# Antibody substitutions against a bacterial DUF4258 protein

The target is a bacterial DUF4258 domain-containing protein: MLKEREISEEWVWRTINNSDWENIGEDNNIHYFKSIVEHKEQVLHVVVNPHISPKKVVTVFFDRRARRQK

The starting binder is an antibody Fv: VH: QVQLVQSGAEVKKPGASVKVSCKASGYTFTSYDVNWVRQAPGQGLEWMGWINPLDGDTDYAQKVQGRVTMTADTSTSTAYMDLRSLRSDDTAVYYCARTMLFPTDDSEDVWGQGTTVTVSS VL: DIVMTQTPLSLSVTPGQPASISCKSSQSVEGKFGFTFLYWYLQKPGQPPQLLIYEVSNRASGVPDRFSGSGSGTDFTLKISRVEAEDVGIYYCMQSRQTPFTFGQGTKVEIK

Structure prediction before any mutation:
């Protein structure tokens, strides 16, 4: 939930639209990652299920373990 | 239950400023951007910009860049749009809106009732 | 900026007949991995705009199934299978792929 985690919808939109990196996980969902300058440059991790209609944001959280592929 | 209520109509002269308010209720104000969209008489919709109430960040359409300031007061759940150096072609109905950016369980598209601003000599 | 071009700009429709509105964007409104940031709004006379269709083809809550959206890439269509009196107003497509968000010019639908 956006409100329970104090996450702005704009940060989620920004992450989906202009991610720093992305991949398709073993869960077959799309995983988007972006550093959010306004939140101490922490990495926002957005998970989307693209296999249902409408497509759905499954979870959103700041991921302290996320690292950009080298 | 989600509602945006705007301030009343304004009549202004060229060169003046106008500040339109948009009071939100029924949702967590800081979780969603407030967009401002205007519509000149007989014309289409024009996005003016948005404010992120959580961090105060804004993005403005180039056409109004330098003349507009959008702010949010989280203690009153109210967004404001201040448009300066008014011209006659700023005559329009001004809407605030919380628009659906992507589907979630609590996504809603909600518009204020509109505020008519008339700029005339 | 992404320019949204609607055709036609005006329709006069006999009640019960279909209507079709085209929206073309100057560049793709598809995000990476499957979101398409294309929306349709209806503005009834004297009212603010209201969301009709989100992400190309999904009807907003309370929108009748005579409204359908389709398309991909830069080419999108709104169809009304049988136009009713309450469908009168101006229809706009809109993109939220990038700022500035932009609307089409609007298509005025009238009953004749």
């Amino acid at each position: 939930m956006l409100k329970e985690r104090e996450i702005s919808e704009e940060w989620v939109w920004r992450t989906i639209n202009n991610s720093d990196w992305e991949n398709i996980g073993e869960d077959n969902n799309i995983h988007y990652f972006k550093s959010i300058v306004e939140h101490k440059e922490q990495v926002l991790h957005v998970v989307v299920n693209p296999h249902i209609s409408p497509k759905k944001v499954v979870t959103v959280f700041f991921d302290r373990r996320a690292r950009r592929q080298k | 239950q989600v509602q945006l209520v705007q301030s009343g109509a304004e009549v202004k002269k060229p060169g003046a400023s106008v500040k339109v308010s948009c009071k939100a209720s029924g949702y967590t104000f800081t979780s969603y951007d407030v967009n401002w969209v205007r519509q000149a008489p007989g014309q289409g919709l024009e996005w003016m910009g948005w404010i992120n109430p959580l961090d105060g960040d804004t993005d403005y359409a180039q056409k109004v860049q330098g003349r507009v300031t959008m702010t949010a007061d989280t203690s009153t759940s109210t967004a404001y749009m201040d448009l300066r150096s008014l011209r006659s072609d700023d005559t329009a109905v001004y809407y605030c809106a919380r628009t659906m950016l992507f589907p979630t369980d609590d996504s809603e598209d909600v518009w204020g009732q509109g505020t008519t601003v008339t700029v005339s000599s | 900026d992404i320019v949204m071009t609607q055709t036609p700009l005006s329709l006069s429709v006999t009640p019960g007949q279909p209507a079709s509105i085209s929206c073309k964007s100057s560049q793709s409104v598809e995000g990476k991995f499957g979101f398409t940031f294309l929306y349709w709004y209806l503005q009834k006379p004297g009212q603010p705009p209201q969301l009709l269709i989100y992400e190309v083809s999904n009807r907003a809550s309370g929108v009748p199934d005579r409204f359908s959206g389709s398309g991909s890439g830069t080419d999108f269509t709104l169809k009304i299978s049988r136009v009713e009196a309450e469908d009168v107003g101006i229809y706009y497509c809109m993109q939220s792929r990038q700022t500035p968000f932009t609307f089409g010019q609007g298509t005025k639908v009238e009953i004749k």

Antibody residues carry H: for the heavy chain or L: for the light, and unprefixed residues belong to the target. Numbering runs sequentially along each chain. Every structure and binding outcome here is computed, not measured.

The site centers on a helix bearing Glu9, Glu10, Trp13, Ile16 and Asn17. CDR-H1 and CDR-H2 cover its acidic end, near Glu38, while CDR-H3 and CDR-L3 meet at Trp13. CDR-L1 reaches toward Glu22 and Tyr32, and both chains touch the stretch from Ser53 to Val57. Each mutant is compared with the working design, the best so far.

## H: aspartate 33 to lysine, H: phenylalanine 102 to tyrosine

H:Asp33 rests against Glu10, and H:Phe102 against Glu9, Val12, Trp13 and Val57. What the pair produces is essentially unaltered predicted binding, so the starting design stays. Both new residues keep those contacts, and the tyrosine adds Ile16. Reversing the charge beside Glu10 brings no evident gain, though the two effects could cancel.

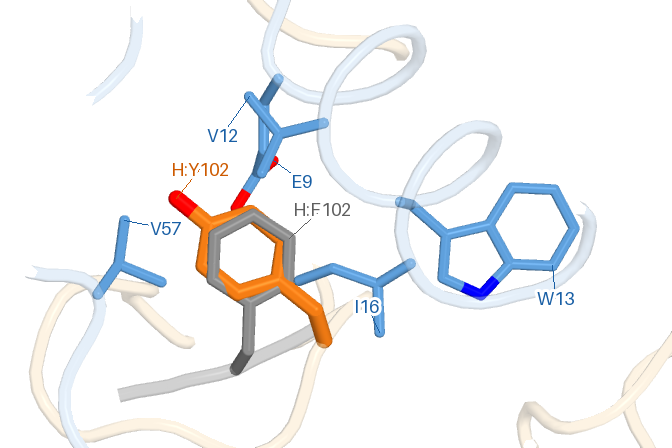
H: phenylalanine 102 to tyrosine beside Val12, Trp13 and Ile16, with the old side chain gray, the new one orange and target residues blue. In every panel, a dashed line is a polar contact in that particular model; the text counts only contacts that most of the models share.

## H: aspartate 55 to lysine, L: lysine 32 to tyrosine

H:Asp55 hydrogen-bonds to Trp11, close to the like charges of Glu10 and Glu38. L:Lys32 makes a salt bridge with Glu22 and a backbone hydrogen bond to Tyr32. Per the model, these substitutions probably impair recognition. No reliable pose emerges, so any cost from disrupting those bonds is conjecture.

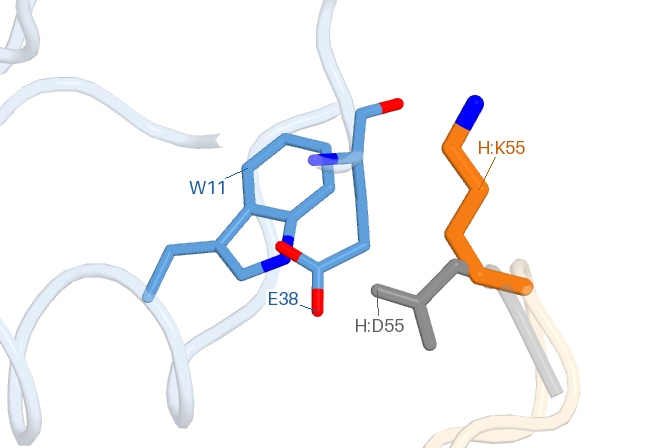
H: aspartate 55 to lysine, overlaid on the earlier pose near Trp11 and Glu38.

## H: asparagine 52 to serine

H:Asn52, in CDR-H2, hydrogen-bonds to Ser8. The predicted call on serine is little change in binding, and asparagine stays. Serine makes the same bond, suggesting that another small, neutral polar group can do this job.

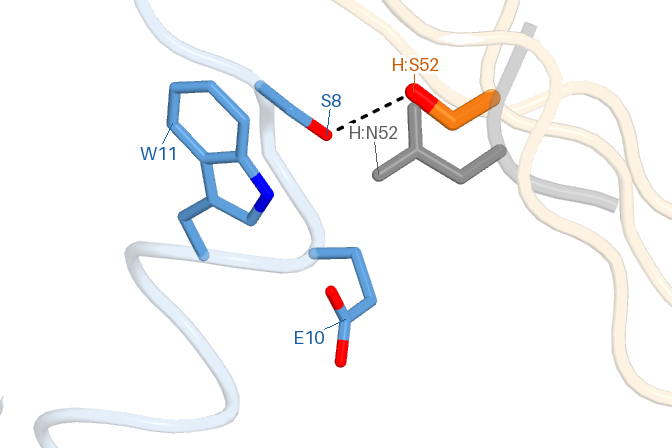
H: asparagine 52 to serine, with Ser8, Glu10 and Trp11.

## H: aspartate 57 to asparagine, L: glycine 31 to lysine

H:Asp57 sits near the similarly negative Glu38, while L:Gly31 has no consistent target contact. What these substitutions produce is much tighter predicted binding, and the mutant becomes the working design.

H:Asn57 hydrogen-bonds to Glu38. L:Lys31 lies against Ile16 and Tyr32 and takes over the Glu22 salt bridge from L:Lys32. Relieved repulsion and added packing are both plausible reasons, but their shares cannot be separated.

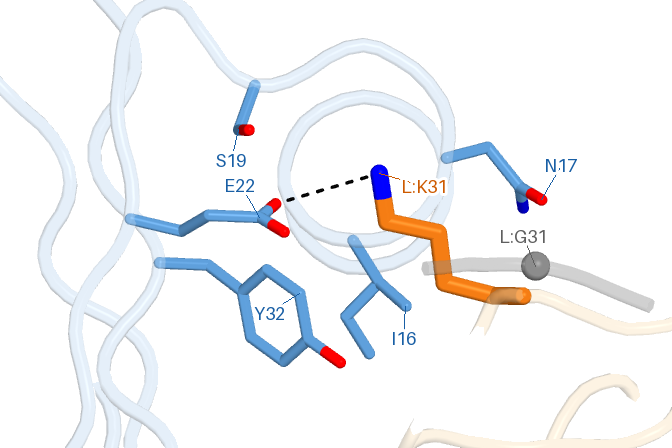
L: glycine 31 to lysine, with Ile16, Glu22 and Tyr32.

## L: phenylalanine 101 to proline

L:Phe101, in CDR-L3, leans on Trp13. According to the model, proline probably weakens recognition. It makes no lasting target contact, and the salt bridge between H:Asp105 and Lys56 also disappears. Losing an aromatic partner for Trp13 is a likely cost, and proline may reshape the loop too.

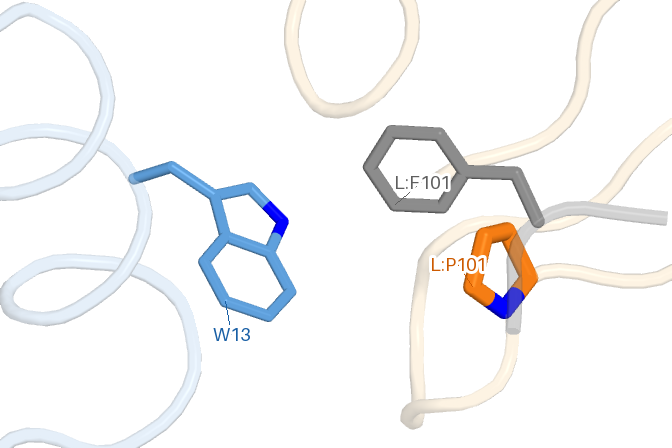
L: phenylalanine 101 to proline beside Trp13.

## H: leucine 101 to glycine

H:Leu101, in CDR-H3, contacts Glu9 and Trp13. For glycine, the prediction is reduced binding. It only grazes Trp13, and neighboring loop residues shift their contacts. The leucine probably both covers the helix and steadies the loop.

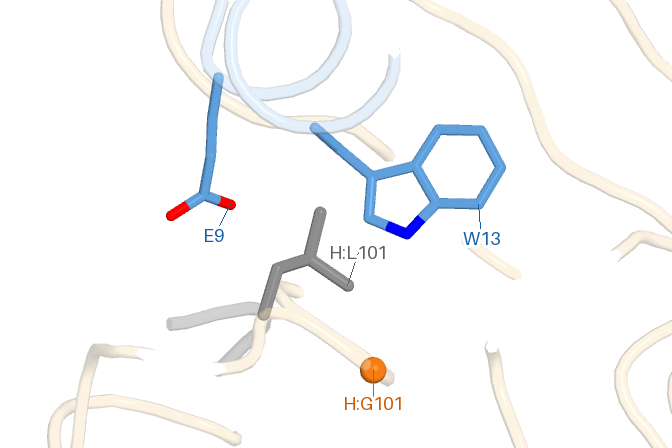
H: leucine 101 to glycine, with Glu9 and Trp13.

## H: threonine 104 to serine

H:Thr104 only brushes Val57 in the working design. What serine produces is much weaker predicted binding, with no dependable pose. So slight a contact does not explain the loss, although threonine's branched side chain may help shape CDR-H3.

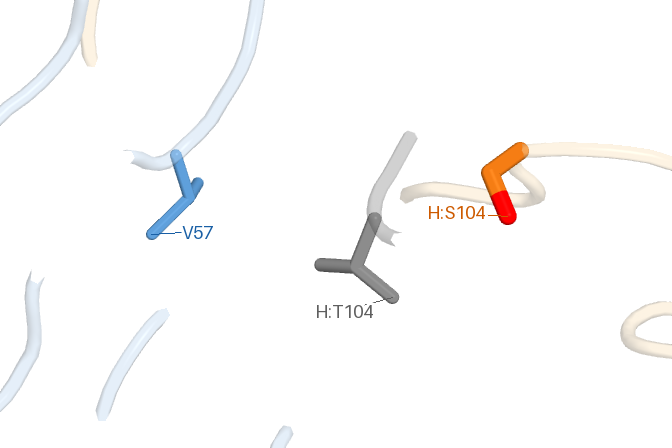
H: threonine 104 to serine, overlaid on the earlier pose beside Val57.

## L: glycine 34 to arginine

L:Gly34 hydrogen-bonds to Lys55 through its backbone. Per the model, arginine probably leaves recognition about as it was, and it is not kept. It bonds to Ser19 and the Ile16 backbone, touches Tyr32 and pairs with Glu22. However, L:Lys31 and H:Asp105 lose their salt bridges, so the new contacts may merely replace old ones.

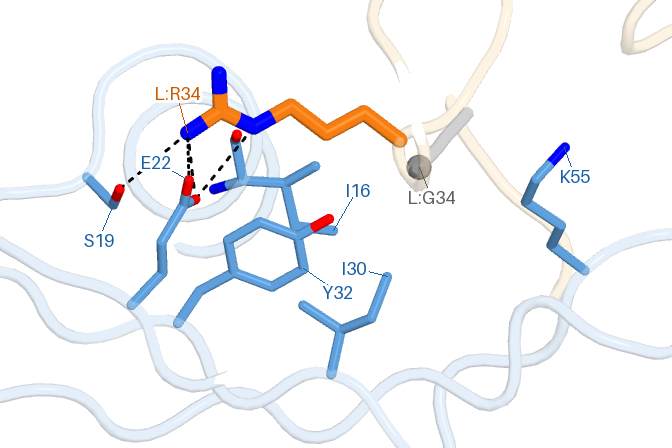
L: glycine 34 to arginine, with Ile16, Ser19, Glu22, Tyr32 and Lys55.

## L: glutamine 98 to aspartate, L: phenylalanine 101 to tyrosine

L:Gln98 skims Trp13, while L:Phe101 sits against it. The predicted call is reduced binding. The aspartate finds no stable contact, the tyrosine hardly reaches Trp13, and H:Trp50 loses touch with it. Looser packing around that ring may be responsible, though neither substitution is tested alone.

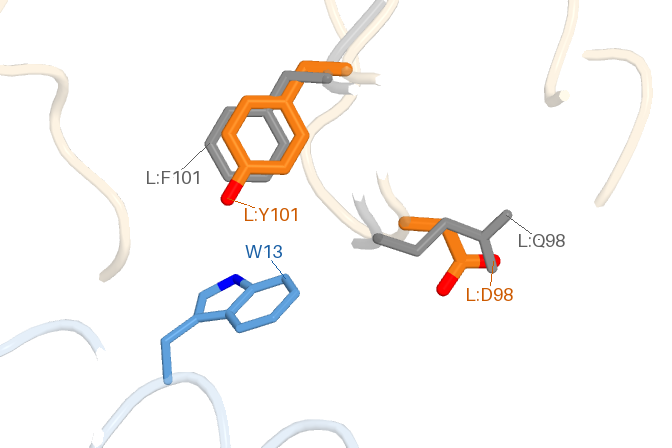
L: glutamine 98 to aspartate and L: phenylalanine 101 to tyrosine, with Trp13.

## H: phenylalanine 102 to glycine

The H:Phe102 ring spans Glu9, Val12, Trp13 and Val57. What glycine produces is weaker modelled binding. None of those contacts persists at this position, and nearby contacts with Pro54 and Lys56 go too. Since the earlier tyrosine mutant holds up, a large ring seems to suit this largely nonpolar patch.

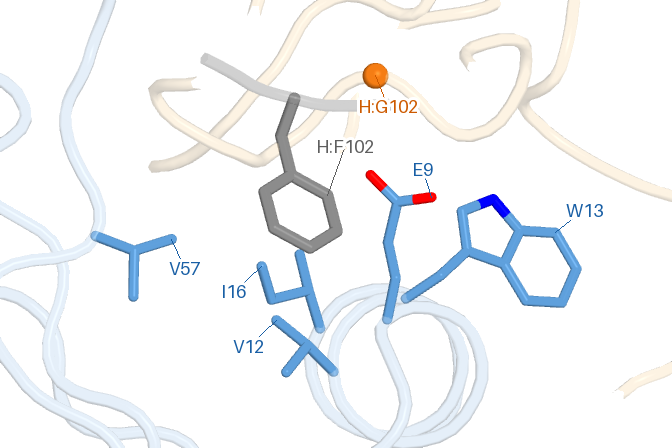
H: phenylalanine 102 to glycine, with Glu9, Val12, Trp13 and Val57.

## L: phenylalanine 35 to leucine

L:Phe35, in CDR-L1, lies among Ile16, Val48, Lys55 and Val57. The model suggests that leucine probably enhances recognition, and it joins the working design. Leucine retains only the Lys55 contact, so the contacts do not explain the gain. A smaller hydrophobic side chain may fit with less strain.

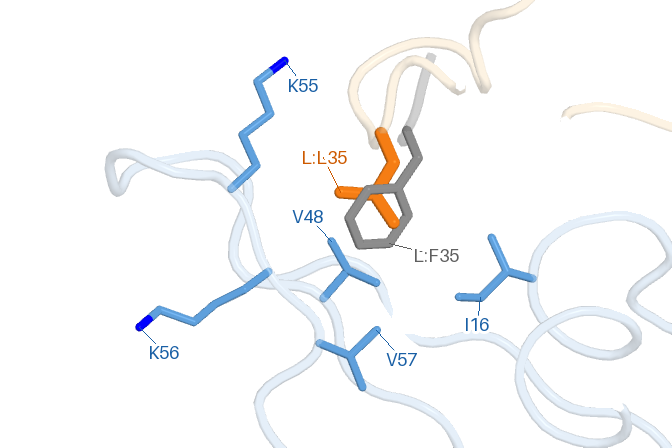
L: phenylalanine 35 to leucine, with Ile16, Val48, Lys55 and Val57.

## H: phenylalanine 102 to alanine, L: arginine 97 to leucine

H:Phe102 still covers the patch around Val12 and Trp13, and L:Arg97 hydrogen-bonds to Asn17. The prediction here is sharply reduced binding, and the model settles on no trustworthy pose. Alanine lacks the ring and leucine's side chain cannot hydrogen-bond, so both may contribute.

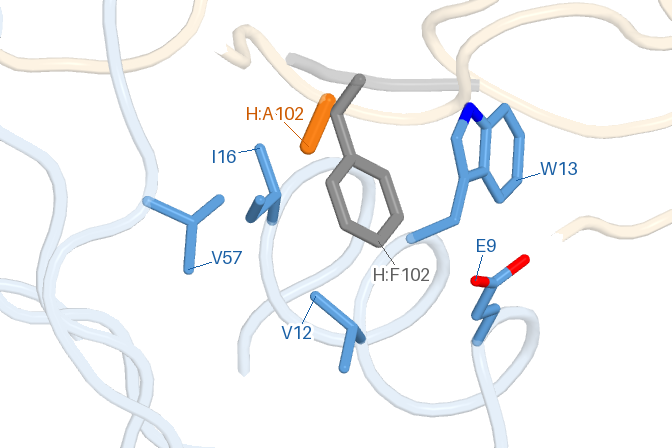
H: phenylalanine 102 to alanine, with Glu9, Val12, Trp13 and Val57.

## H: asparagine 52 to aspartate

H:Asn52 now hydrogen-bonds to both Ser8 and Glu10. What aspartate produces is far weaker predicted binding, with the pose left uncertain. Aspartate is nearly the same shape as asparagine, and neutral serine is tolerated in the starting design, so repulsion from Glu10 is the likely cause.

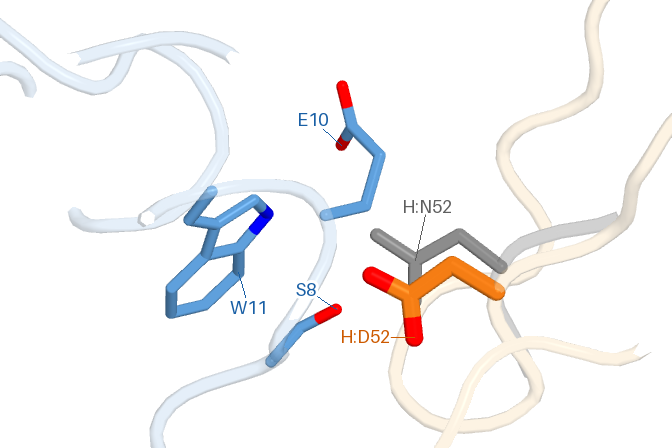
H: asparagine 52 to aspartate, overlaid on the earlier pose near Ser8, Glu10 and Trp11.

## H: aspartate 33 to isoleucine, L: asparagine 58 to phenylalanine

H:Asp33 now makes only glancing contact with Glu9, and L:Asn58, in CDR-L2, touches Pro54. Per the model, the pair probably improves recognition, and both are carried forward.

H:Ile33 nestles against Glu9 and Glu10, with a backbone hydrogen bond to Glu9, while L:Phe58 covers Ser53 and Pro54. Removing a negative charge near the glutamates could help, as could laying a ring against proline. Neither is tested separately.

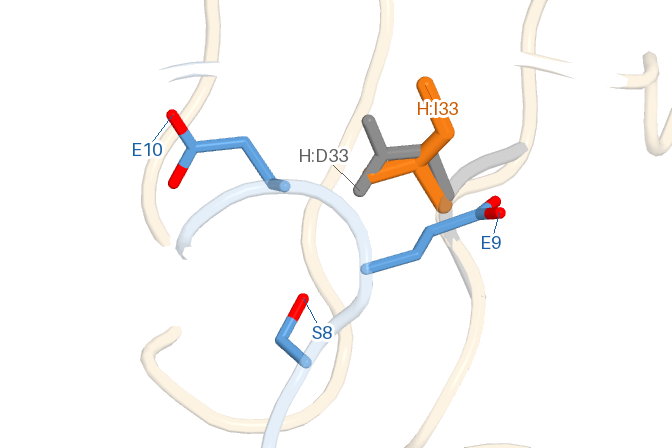
H: aspartate 33 to isoleucine, with Ser8, Glu9 and Glu10.

## L: leucine 35 to glutamine, L: arginine 97 to methionine

L:Leu35 now contacts Val48 and Lys55, and L:Arg97 bonds to Asn17. The predicted call is reduced binding. Glutamine hydrogen-bonds to Tyr32 instead, methionine only grazes Trp13 and Asn17, and L:Lys31 loses its salt bridge and packing. Giving up nonpolar contact, the Asn17 bond or both may explain the drop.

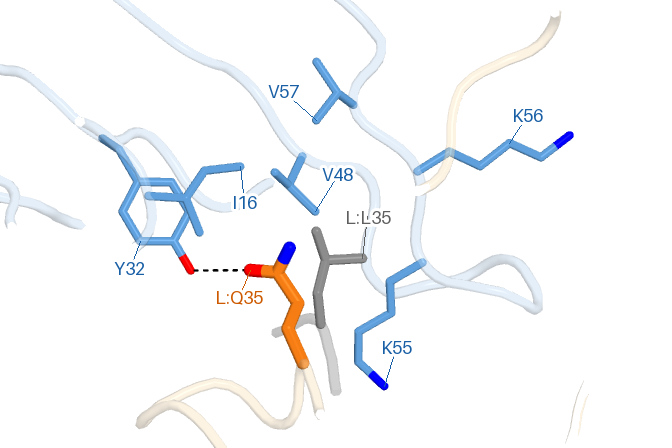
L: leucine 35 to glutamine, with Tyr32, Val48 and Lys55.

## The final design

The best design combines H: aspartate 33 to isoleucine, H: aspartate 57 to asparagine, L: glycine 31 to lysine, L: phenylalanine 35 to leucine and L: asparagine 58 to phenylalanine. It is predicted to bind far better than the start, through a confidently modelled interface.

Its sequence is: VH: QVQLVQSGAEVKKPGASVKVSCKASGYTFTSYIVNWVRQAPGQGLEWMGWINPLDGNTDYAQKVQGRVTMTADTSTSTAYMDLRSLRSDDTAVYYCARTMLFPTDDSEDVWGQGTTVTVSS VL: DIVMTQTPLSLSVTPGQPASISCKSSQSVEKKFGLTFLYWYLQKPGQPPQLLIYEVSFRASGVPDRFSGSGSGTDFTLKISRVEAEDVGIYYCMQSRQTPFTFGQGTKVEIK

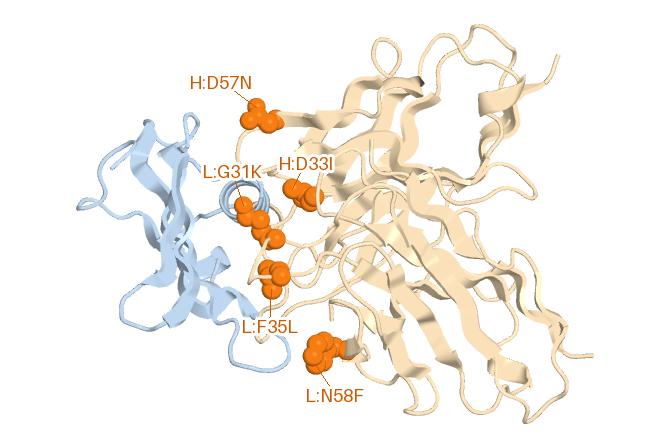
The final complex, with the target pale blue, the binder pale orange and side chains that differ from the start as orange spheres.

## What this target wants

The predictions favor substantial hydrophobic side chains around Trp13: leucine at H:101, an aromatic ring at H:102 and phenylalanine at L:101. Near Glu9, Glu10 and Glu38, they favor neutral partners, with H:Ile33 for packing and H:Asn52 and H:Asn57 for hydrogen bonds.

Elsewhere, the preferred design offers L:Lys31 to Glu22, L:Arg97 to Asn17, the medium-sized L:Leu35 to Val48 and Lys55, and L:Phe58 to Pro54. Support for H:Ile33, H:Asn57, L:Lys31, L:Phe58 and L:Arg97 comes only from paired substitutions.

The predictions argue against a negative charge at H:52, against stripping side chains from around Trp13, and against trimming H:Thr104 to serine, however minor its contact looks.